# Nanobody variants against a Pseudomonas ABM domain-containing protein

The target is an ABM domain-containing protein from Pseudomonas.

Target sequence: MLVSAINTVEIHANQGRSNEVGTRLPRMLDVLNSTTPCVAYTFTASKHDNASWIVSGYWQSETQMQAHFSHPELTGFMELLWSGAISHIQFNSFVVDANEVT

Starting nanobody (VHH), numbered sequentially along the chain: QVQLVESGGGLVQPGGSLRLSCAASGFTFSDYHMNWVRQPPGKGLEWVSDIWPNGTGSTYADSVEGRFTIIRDNDKKMVYLQMTSLKTEDTAVYYCARFPNLYSSNSSLYRPDYEGQGTQVTVSS

A model of the two together, with the target as the first chain:
Amino acid sequence: MLVSAINTVEIHANQGRSNEVGTRLPRMLDVLNSTTPCVAYTFTASKHDNASWIVSGYWQSETQMQAHFSHPELTGFMELLWSGAISHIQFNSFVVDANEVT
Amino acid sequence: QVQLVESGGGLVQPGGSLRLSCAASGFTFSDYHMNWVRQPPGKGLEWVSDIWPNGTGSTYADSVEGRFTIIRDNDKKMVYLQMTSLKTEDTAVYYCARFPNLYSSNSSLYRPDYEGQGTQVTVSS
């Protein structure tokens, strides 16, 4: 499948909360993978500490990526932030289509 | 200056209902997610609900889903929390809070400070 857009969520668990975050993420991603038209929703844990993750959504179009930002499962990140399980969240999105004309 | 003023709390029996209000000023209200959070006695903050800037979607903590409804009125710059089937576990100070659009590119989000004094809800027989 062709990927044209990517969104990322970088998170860092607070001390003593990494197991909670690591258990929660796969469940959230199972829902996103089964209920959105993403190519894939994945995460990568930092090998040097067990407290950092980059969560990535891969999309065939920017329109599909943008539409999923209203998906209710995404509020799980907000819940983790309010409860103090994570310290902050970095959101990014990217369009994979390079264009020489601007 | 940003202001969020919560009201509508009170003492209610289990099974009762309350409607909380939050009056917002000092920012472009329709650009923000609005949240309700609560602080039970002797505990940390607990997220309750979120509503999208345009009001098209809302989400709830598992503990309140089916009992609470978040509503916003962008013309009046108001957020409400309609609470029904209240339980003693719902006893807390309730705050409203704003969140920027979560999915803007190059956004960093930290736990936002609540700006108001909150409103006390006490569910007791």
């Amino acid at each position: 499948m062709l990927v044209s857009a990517i969104n990322t969520v970088e998170i860092h668990a607070n001390q003593g909360r990494s197991n909670e975050v690591g258990t929660r993420l796969p469940r959230m991603l199972d829902v996103l993978n089964s209920t959105t038209p993403c190519v894939a929703y994945t995460f990568t844990a930092s090998k040097h500490d067990n407290a950092s993750w980059i969560v990535s959504g891969y999309w065939q179009s920017e329109t599909q990526m943008q539409a999923h930002f209203s998906h209710p499962e995404l509020t799980g990140f907000m819940e983790l932030l309010w409860s103090g399980a994570i310290s902050h969240i970095q959101f990014n999105s990217f369009v994979v289509d390079a264009n020489e004309v601007t | 200056q940003v202001q969020l003023v919560e009201s509508g709390g009170g003492l209610v029996q289990p099974g009762g209902s309350l409607r909380l209000s939050c009056a917002a000023s000092g920012f472009t209200f329709s650009d923000y997610h609005m949240n309700w959070v609560r602080q039970p006695p002797g505990k940390g903050l607990e997220w309750v609900s979120d509503i999208w800037p345009n009001g098209t979607g809302s989400t709830y903590a598992d503990s309140v889903e089916g009992r609470f409804t978040i509503i916003r009125d962008n013309d009046k710059k108001m957020v409400y929390l309609q609470m029904t089937s209240l339980k003693t576990e719902d006893t807390a100070v309730y705050y409203c809070a704003r969140f920027p659009n979560l999915y803007s590119s190059n956004s960093s989000l930290y736990r936002p400070d609540y700006e108001g004094q909150g409103t006390q809800v006490t569910v007791s027989s």

Nothing was measured in the laboratory; all structures and effects on binding are computed predictions.

## Mutant 1

Mutating binder Trp52 to Leu and Ser108 to Phe is predicted to strengthen binding greatly. Leu52 still rests against target Ser70 but gives up Thr75. Where Ser108 hydrogen-bonds to target Gln90, Phe108 does so through its backbone, and it both packs against target Phe91 and pairs with its main chain, taking over bonds from binder Ser107. A better fit along this target strand may explain the gain, although neither mutation is tested alone. This mutant becomes the current lead.

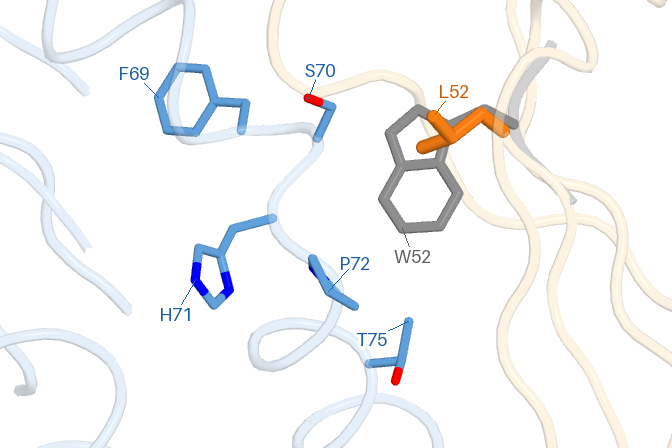
Trp52 to Leu near target Ser70, Pro72 and Thr75, with the old side chain gray, the new one orange and target residues blue. Each close-up shows one of several predicted models, with close polar atoms joined by dashes; a bond that most other predictions lack is treated as absent in the text.

## Mutant 2

Changing binder Asn35 to Ile and Asp50 to Tyr is predicted to be strongly deleterious. In the current lead, Asn35 hydrogen-bonds to target Trp82, and Asp50 lies against target Thr75 and Met78. The mutant cannot be placed reliably on the target. Isoleucine cannot form the side-chain hydrogen bond, and tyrosine may crowd the helix.

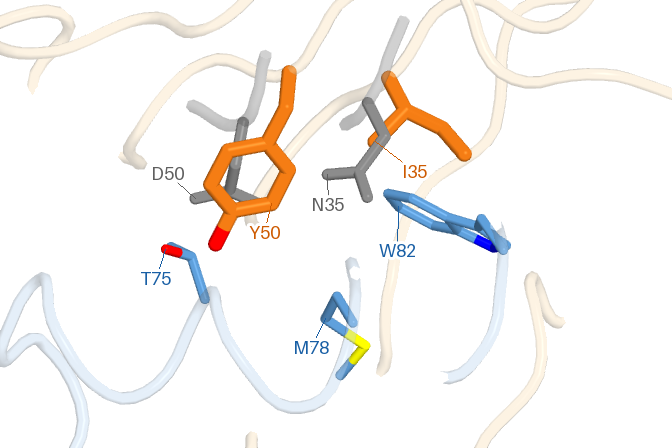
Asn35 to Ile and Asp50 to Tyr, with target Thr75, Met78 and Trp82.

## Mutant 3

Binder Phe108 to Ser with Tyr110 to Phe is predicted to weaken binding sharply. Ser108 hydrogen-bonds to target Gln90 but loses the packing and backbone pairing with Phe91. Tyr110 contacts target Leu81 and pairs with the backbone of Ile89, whereas Phe110 meets only target His88. Binder Asn106 switches its pairing from target Ser93 to Phe91, suggesting that the loop slips along the strand.

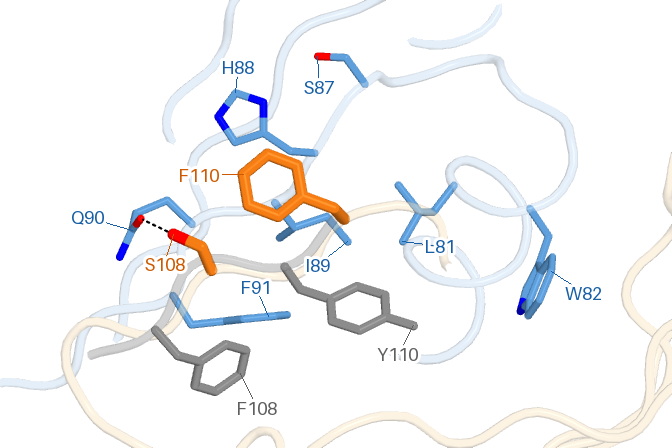
Phe108 to Ser and Tyr110 to Phe, beside target Leu81, His88, Ile89, Gln90 and Phe91.

## Mutant 4

Together, binder Thr59 to Gln and Arg111 to Leu are predicted to be highly deleterious. Thr59 sits against target Pro72 and hydrogen-bonds to Thr75, while Arg111 only grazes target Ser87 and His88. The mutant docks differently, with Gln59 bonding to the backbone of target Leu81 and Leu111 meeting target Phe91. This rearrangement obscures each mutation's effect.

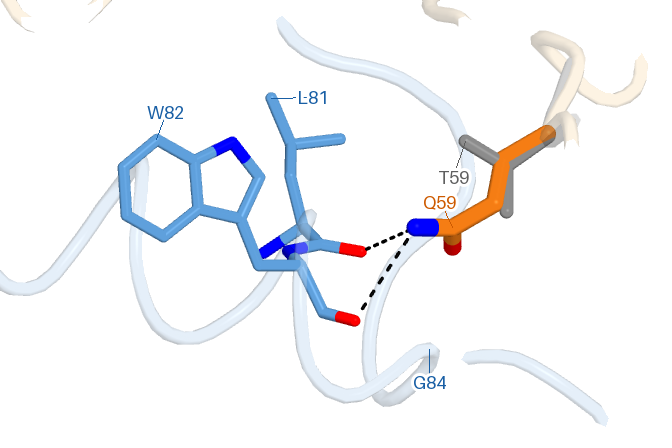
Thr59 to Gln near target Leu81, Trp82 and Gly84, with the old binder superimposed on the new pose.

## Mutant 5

Mutating binder Leu102 to Trp and Asn106 to Arg is predicted to be beneficial. Trp102 keeps leucine's contacts with target Phe69 and Phe91 and extends to Leu74 and Phe77. Arg106 preserves the backbone pairing with target Ser93 and adds a salt bridge to Glu62. Fuller coverage of the hydrophobic patch and the complementary charge could both contribute. Both mutations are carried into the current lead.

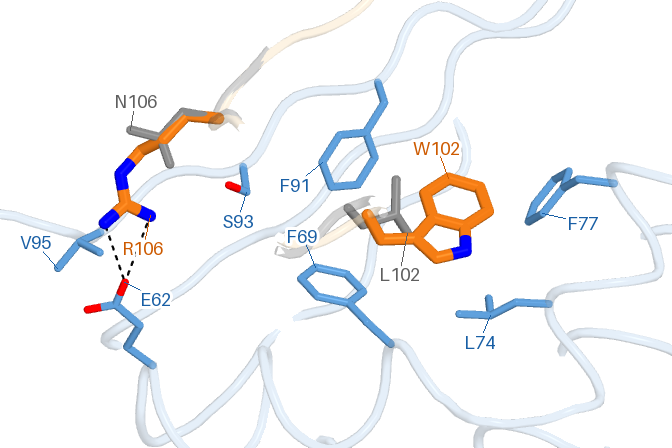
Leu102 to Trp and Asn106 to Arg, with target Glu62, Phe69, Leu74, Phe77, Phe91 and Ser93.

## Mutant 6

The binder mutations Phe99 to Ile and Tyr103 to Leu are predicted to weaken binding greatly. Ile99 retains target Met78 but no longer reaches Ile89, and Leu103 keeps target Phe69 while trading Gln66 for Ser70. Binder His33 and Asp50 also lose target Met78. The smaller side chain at 99 may leave the hydrophobic center underfilled.

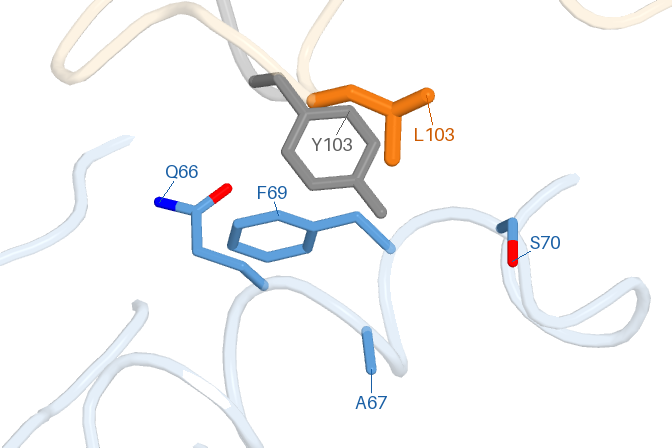
Tyr103 to Leu beside target Gln66, Phe69 and Ser70.

## Mutant 7

Changing binder Trp102 to Phe and Tyr103 to Ala is predicted to strengthen binding. Phe102 holds target Phe69, Leu74 and Phe91 but loses Phe77, while Ala103 keeps target Phe69 and loses Gln66. These losses do not explain the gain, though smaller neighboring side chains might let the loop settle more easily. The mutant replaces the current lead.

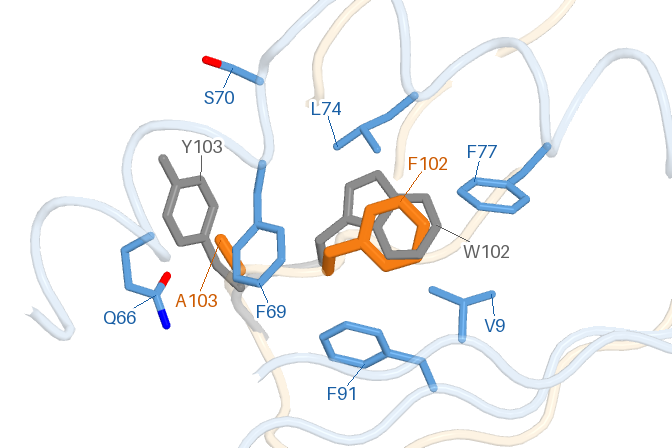
Trp102 to Phe and Tyr103 to Ala, with target Gln66, Phe69, Leu74, Phe77 and Phe91.

## Mutant 8

Binder Ala103 to Ile with Phe108 to Ser is predicted to be strongly deleterious. Isoleucine touches target Phe69 just as alanine does. Ser108, however, loses the bonds to target Gln90 and Phe91 and only skims the strand. Binder Arg106 also lets go of target Glu62 and Ser93, which suggests that the surrounding loop loosens.

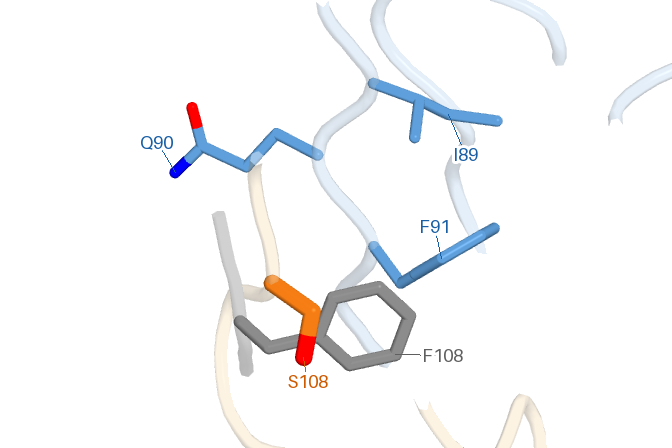
Phe108 to Ser beside target Ile89, Gln90 and Phe91.

## Mutant 9

Mutating binder Phe99 to Gly and Asp113 to Glu is predicted to weaken binding. The Phe99 ring spans target Met78, Leu81 and Ile89, whereas glycine makes no lasting contact. Binder Pro100 picks up target Met78, but binder His33 and Asp50 lose it. Either acid at 113 only brushes target Trp82, so the missing ring is the likelier cause.

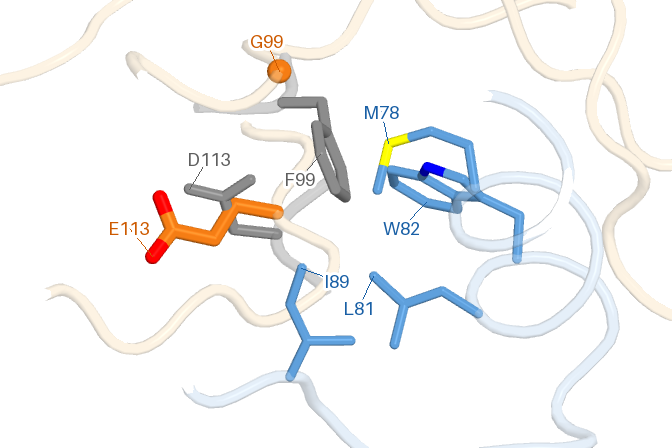
Phe99 to Gly and Asp113 to Glu, with target Met78, Leu81, Trp82 and Ile89.

## Mutant 10

Combining binder Asp50 to Glu with Leu52 to Phe is predicted to weaken binding substantially. Glu50 hydrogen-bonds to target Thr75 in place of aspartate's packing against Thr75 and Met78. Phe52, like leucine, contacts target Ser70. Binder His33 and Asn35 lose target Met78 and Trp82, respectively, so the larger side chains may disturb a close fit against the helix.

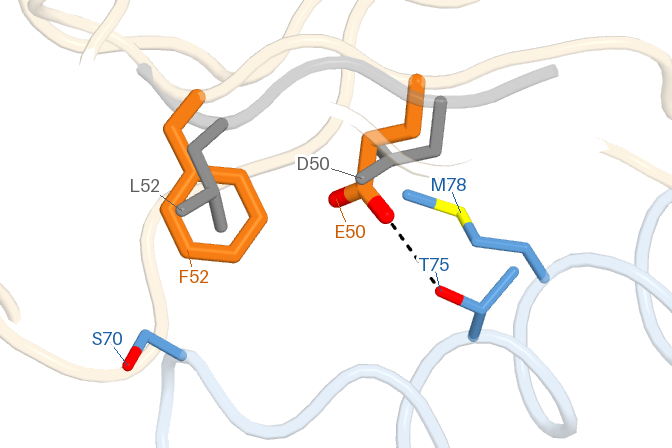
Asp50 to Glu and Leu52 to Phe, near target Ser70, Thr75 and Met78.

## Mutant 11

Binder Leu52 to Phe with Phe108 to Ser is predicted to be highly deleterious. Position 52 again keeps target Ser70. Ser108 lies against target His88 and Gln90 without the former backbone bonds, and binder Arg106 loses target Glu62 and Ser93. Poorer strand pairing is a plausible cause.

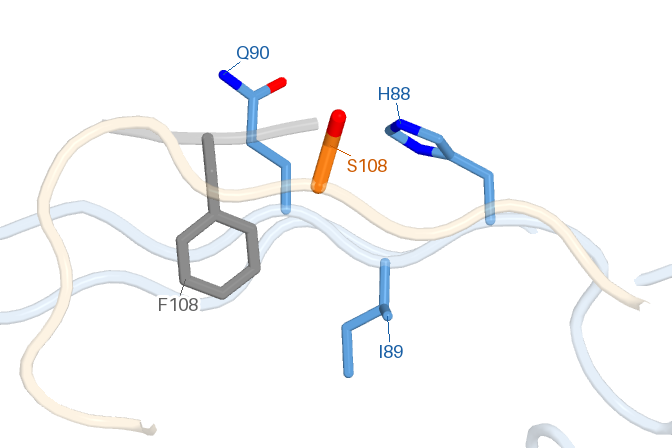
Phe108 to Ser near target His88, Ile89 and Gln90, with the old binder superimposed on the new pose.

## Mutant 12

Changing binder Asn35 to Tyr and Phe99 to Lys is predicted to weaken binding severely. Asn35 otherwise bonds to target Trp82, and Phe99 covers target Met78, Leu81 and Ile89. No dependable arrangement emerges for the mutant complex. Burying a charge among these nonpolar residues would probably be costly, and tyrosine may be too bulky at 35.

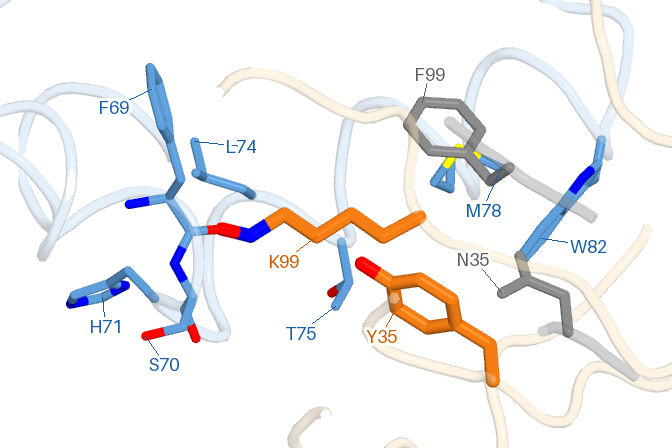
Asn35 to Tyr and Phe99 to Lys, with target Phe69, Leu74, Thr75, Met78 and Trp82.

## Mutant 13

Together, binder Phe99 to Gly and Phe108 to Ser are predicted to be strongly deleterious. Gly99 loses target Leu81 and Ile89 and scarcely reaches Met78. Here Ser108 keeps phenylalanine's contacts with target Gln90 and Phe91, so strand pairing does not strictly require the ring. The penalty may reflect the vacancy at 99, along with lost bonds from binder Asn35 and Arg106 to target Trp82 and Glu62.

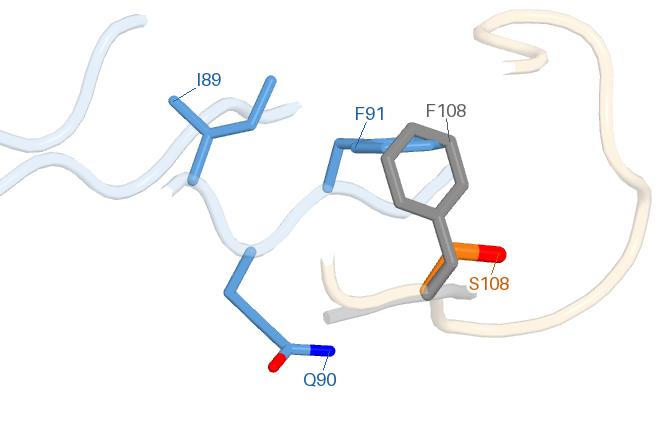
Phe108 to Ser, with target Ile89, Gln90 and Phe91.

## Mutant 14

Mutating binder Phe99 to Leu and Arg111 to Thr is predicted to weaken binding greatly. Thr111 preserves arginine's contact with target His88, but Leu99 keeps only target Met78, losing Leu81 and Ile89. Binder Tyr114 also leaves target Trp82. As with isoleucine, hydrophobicity without the ring's reach appears insufficient at 99.

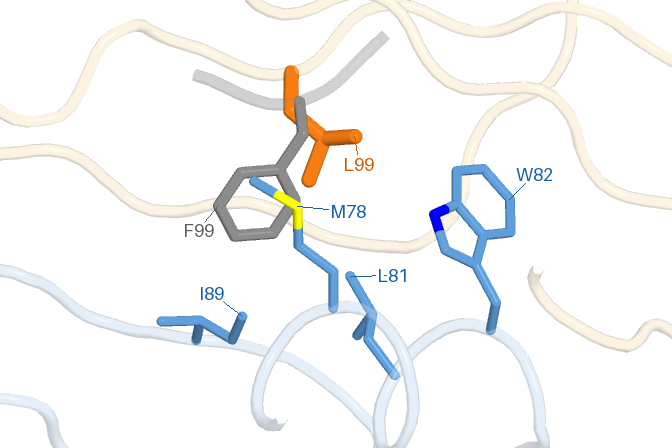
Phe99 to Leu among target Met78, Leu81, Trp82 and Ile89.

## Mutant 15

The binder mutations Ser105 to Asp and Tyr114 to Ala are predicted to be highly deleterious. Position 105 makes only glancing contact with the target strand before and after. Ala114 loses tyrosine's packing against target Trp82, and the hydrogen bond from binder Asn35 to that residue disappears. Uncovering the tryptophan may be responsible, though the added charge could also matter.

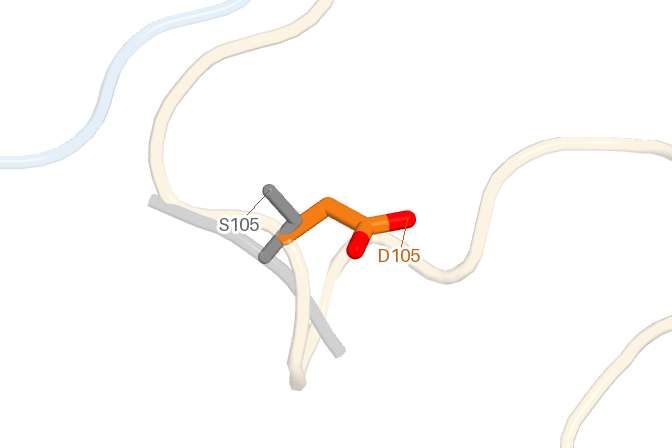
Ser105 to Asp, with no target residue near enough to be drawn.

## Mutant 16

Binder Leu52 to Met with Phe99 to Gly is predicted to weaken binding sharply. Met52 maintains the contact with target Ser70, while Gly99 gives up target Met78, Leu81 and Ile89. Binder Pro100 again meets target Met78, apparently without compensating for the ring, and binder Phe102 loses target Leu74.

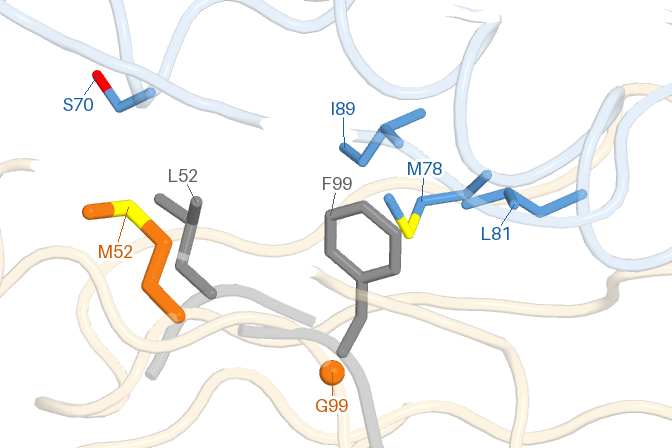
Leu52 to Met and Phe99 to Gly, with target Ser70, Met78, Leu81 and Ile89.

## Mutant 17

Changing binder Phe108 to Ser and Asp113 to Glu is predicted to be strongly deleterious. Ser108 still pairs with the backbone of target Phe91, but loses the packing there and the bond to Gln90. Position 113 remains at the fringe of target Trp82. Binder Arg106 loses its salt bridge and binder Tyr114 its contact with target Trp82, suggesting effects beyond the mutated sites.

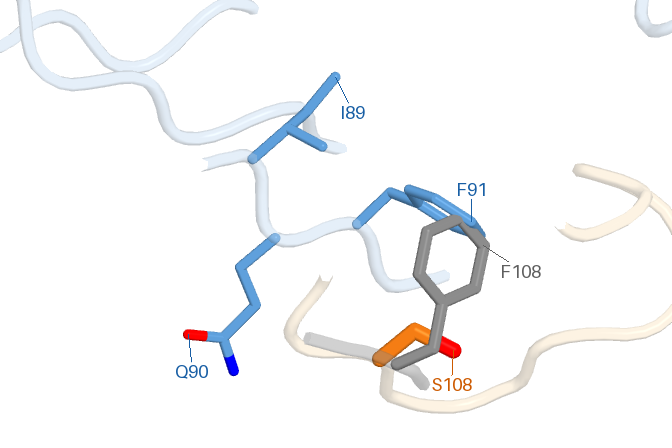
Phe108 to Ser near target Ile89, Gln90 and Phe91.

## Mutant 18

Combining binder Phe99 to Thr with Ser107 to Leu is predicted to weaken binding severely. The modelled complex is too uncertain for new contacts to be assigned. Threonine is probably too small and polar to span target Met78, Leu81 and Ile89, and leucine lacks the hydroxyl with which Ser107 bonds to target Asn92.

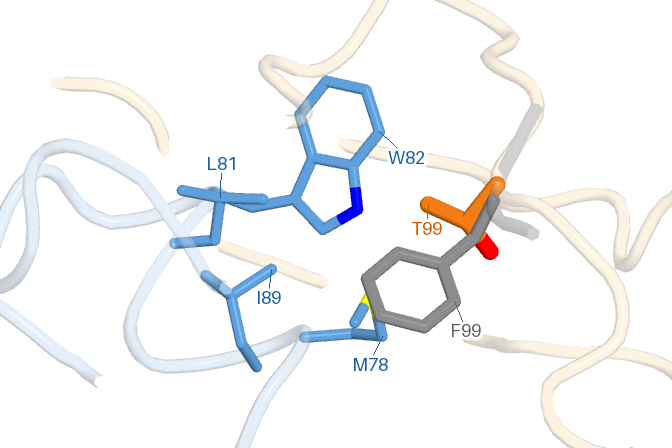
Phe99 to Thr, with target Met78, Leu81, Trp82 and Ile89.

## Mutant 19

Mutating binder Phe102 to Trp and Phe108 to Leu is predicted to be highly deleterious. Trp102 adds target Val9 and Phe77 to the existing contacts, and Leu108 retains those with target Gln90 and Phe91. The contacts do not account for this result. Tryptophan is accommodated in mutant 5, so the loss of the ring at 108 may matter more.

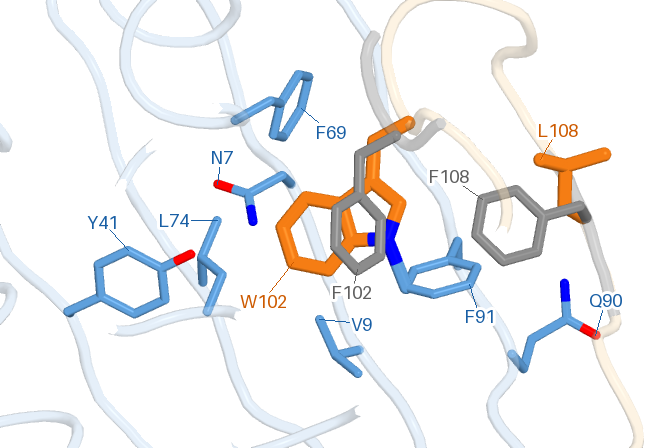
Phe102 to Trp and Phe108 to Leu, with target Val9, Phe69, Leu74, Gln90 and Phe91.

## Best design and target preferences

Mutant 7 is the best design overall and is predicted to bind far more strongly than the starting nanobody. It carries Trp52 to Leu, Leu102 to Phe, Tyr103 to Ala, Asn106 to Arg and Ser108 to Phe.

Final sequence: QVQLVESGGGLVQPGGSLRLSCAASGFTFSDYHMNWVRQPPGKGLEWVSDILPNGTGSTYADSVEGRFTIIRDNDKKMVYLQMTSLKTEDTAVYYCARFPNFASSRSFLYRPDYEGQGTQVTVSS

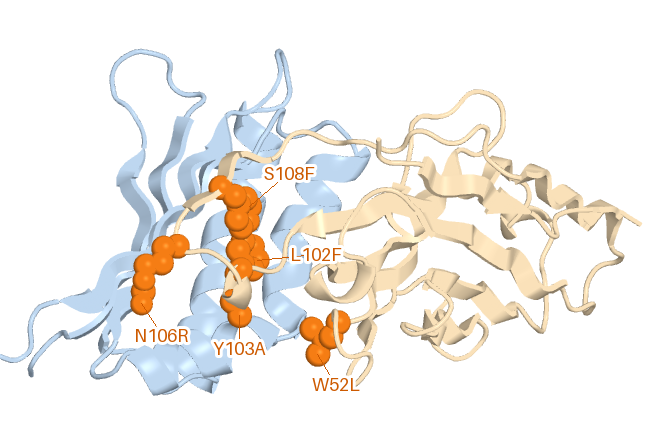
The final complex, with the target pale blue, the binder pale orange and side chains that differ from the start as orange spheres.

Because every mutant changes two residues, preferences at individual positions are inferences. The predictions favor phenylalanine at three binder positions: 99 across target Met78, Leu81 and Ile89; 102 against target Phe69, Leu74 and Phe91; and 108 on target Phe91. They also favor a loop that pairs with the target strand, joining the backbones of binder Arg106, Phe108 and Tyr110 to target Ser93, Phe91 and Ile89, with the arginine's positive charge reaching target Glu62.

On the helical surface, the favored design surrounds target Trp82 with binder Val37, Trp47, Ala97, Tyr110, Pro112 and Tyr114, and offers it a hydrogen bond from binder Asn35. Modest size appears to suit binder Asp50, Leu52, Thr59 and Ala103.

The predictions disfavor smaller or polar replacements at binder positions 99 and 108, added bulk at 35, 50 and 52, and removal of the ring at 114. They favor keeping the aromatic packing and strand pairing intact over simply touching more of the target.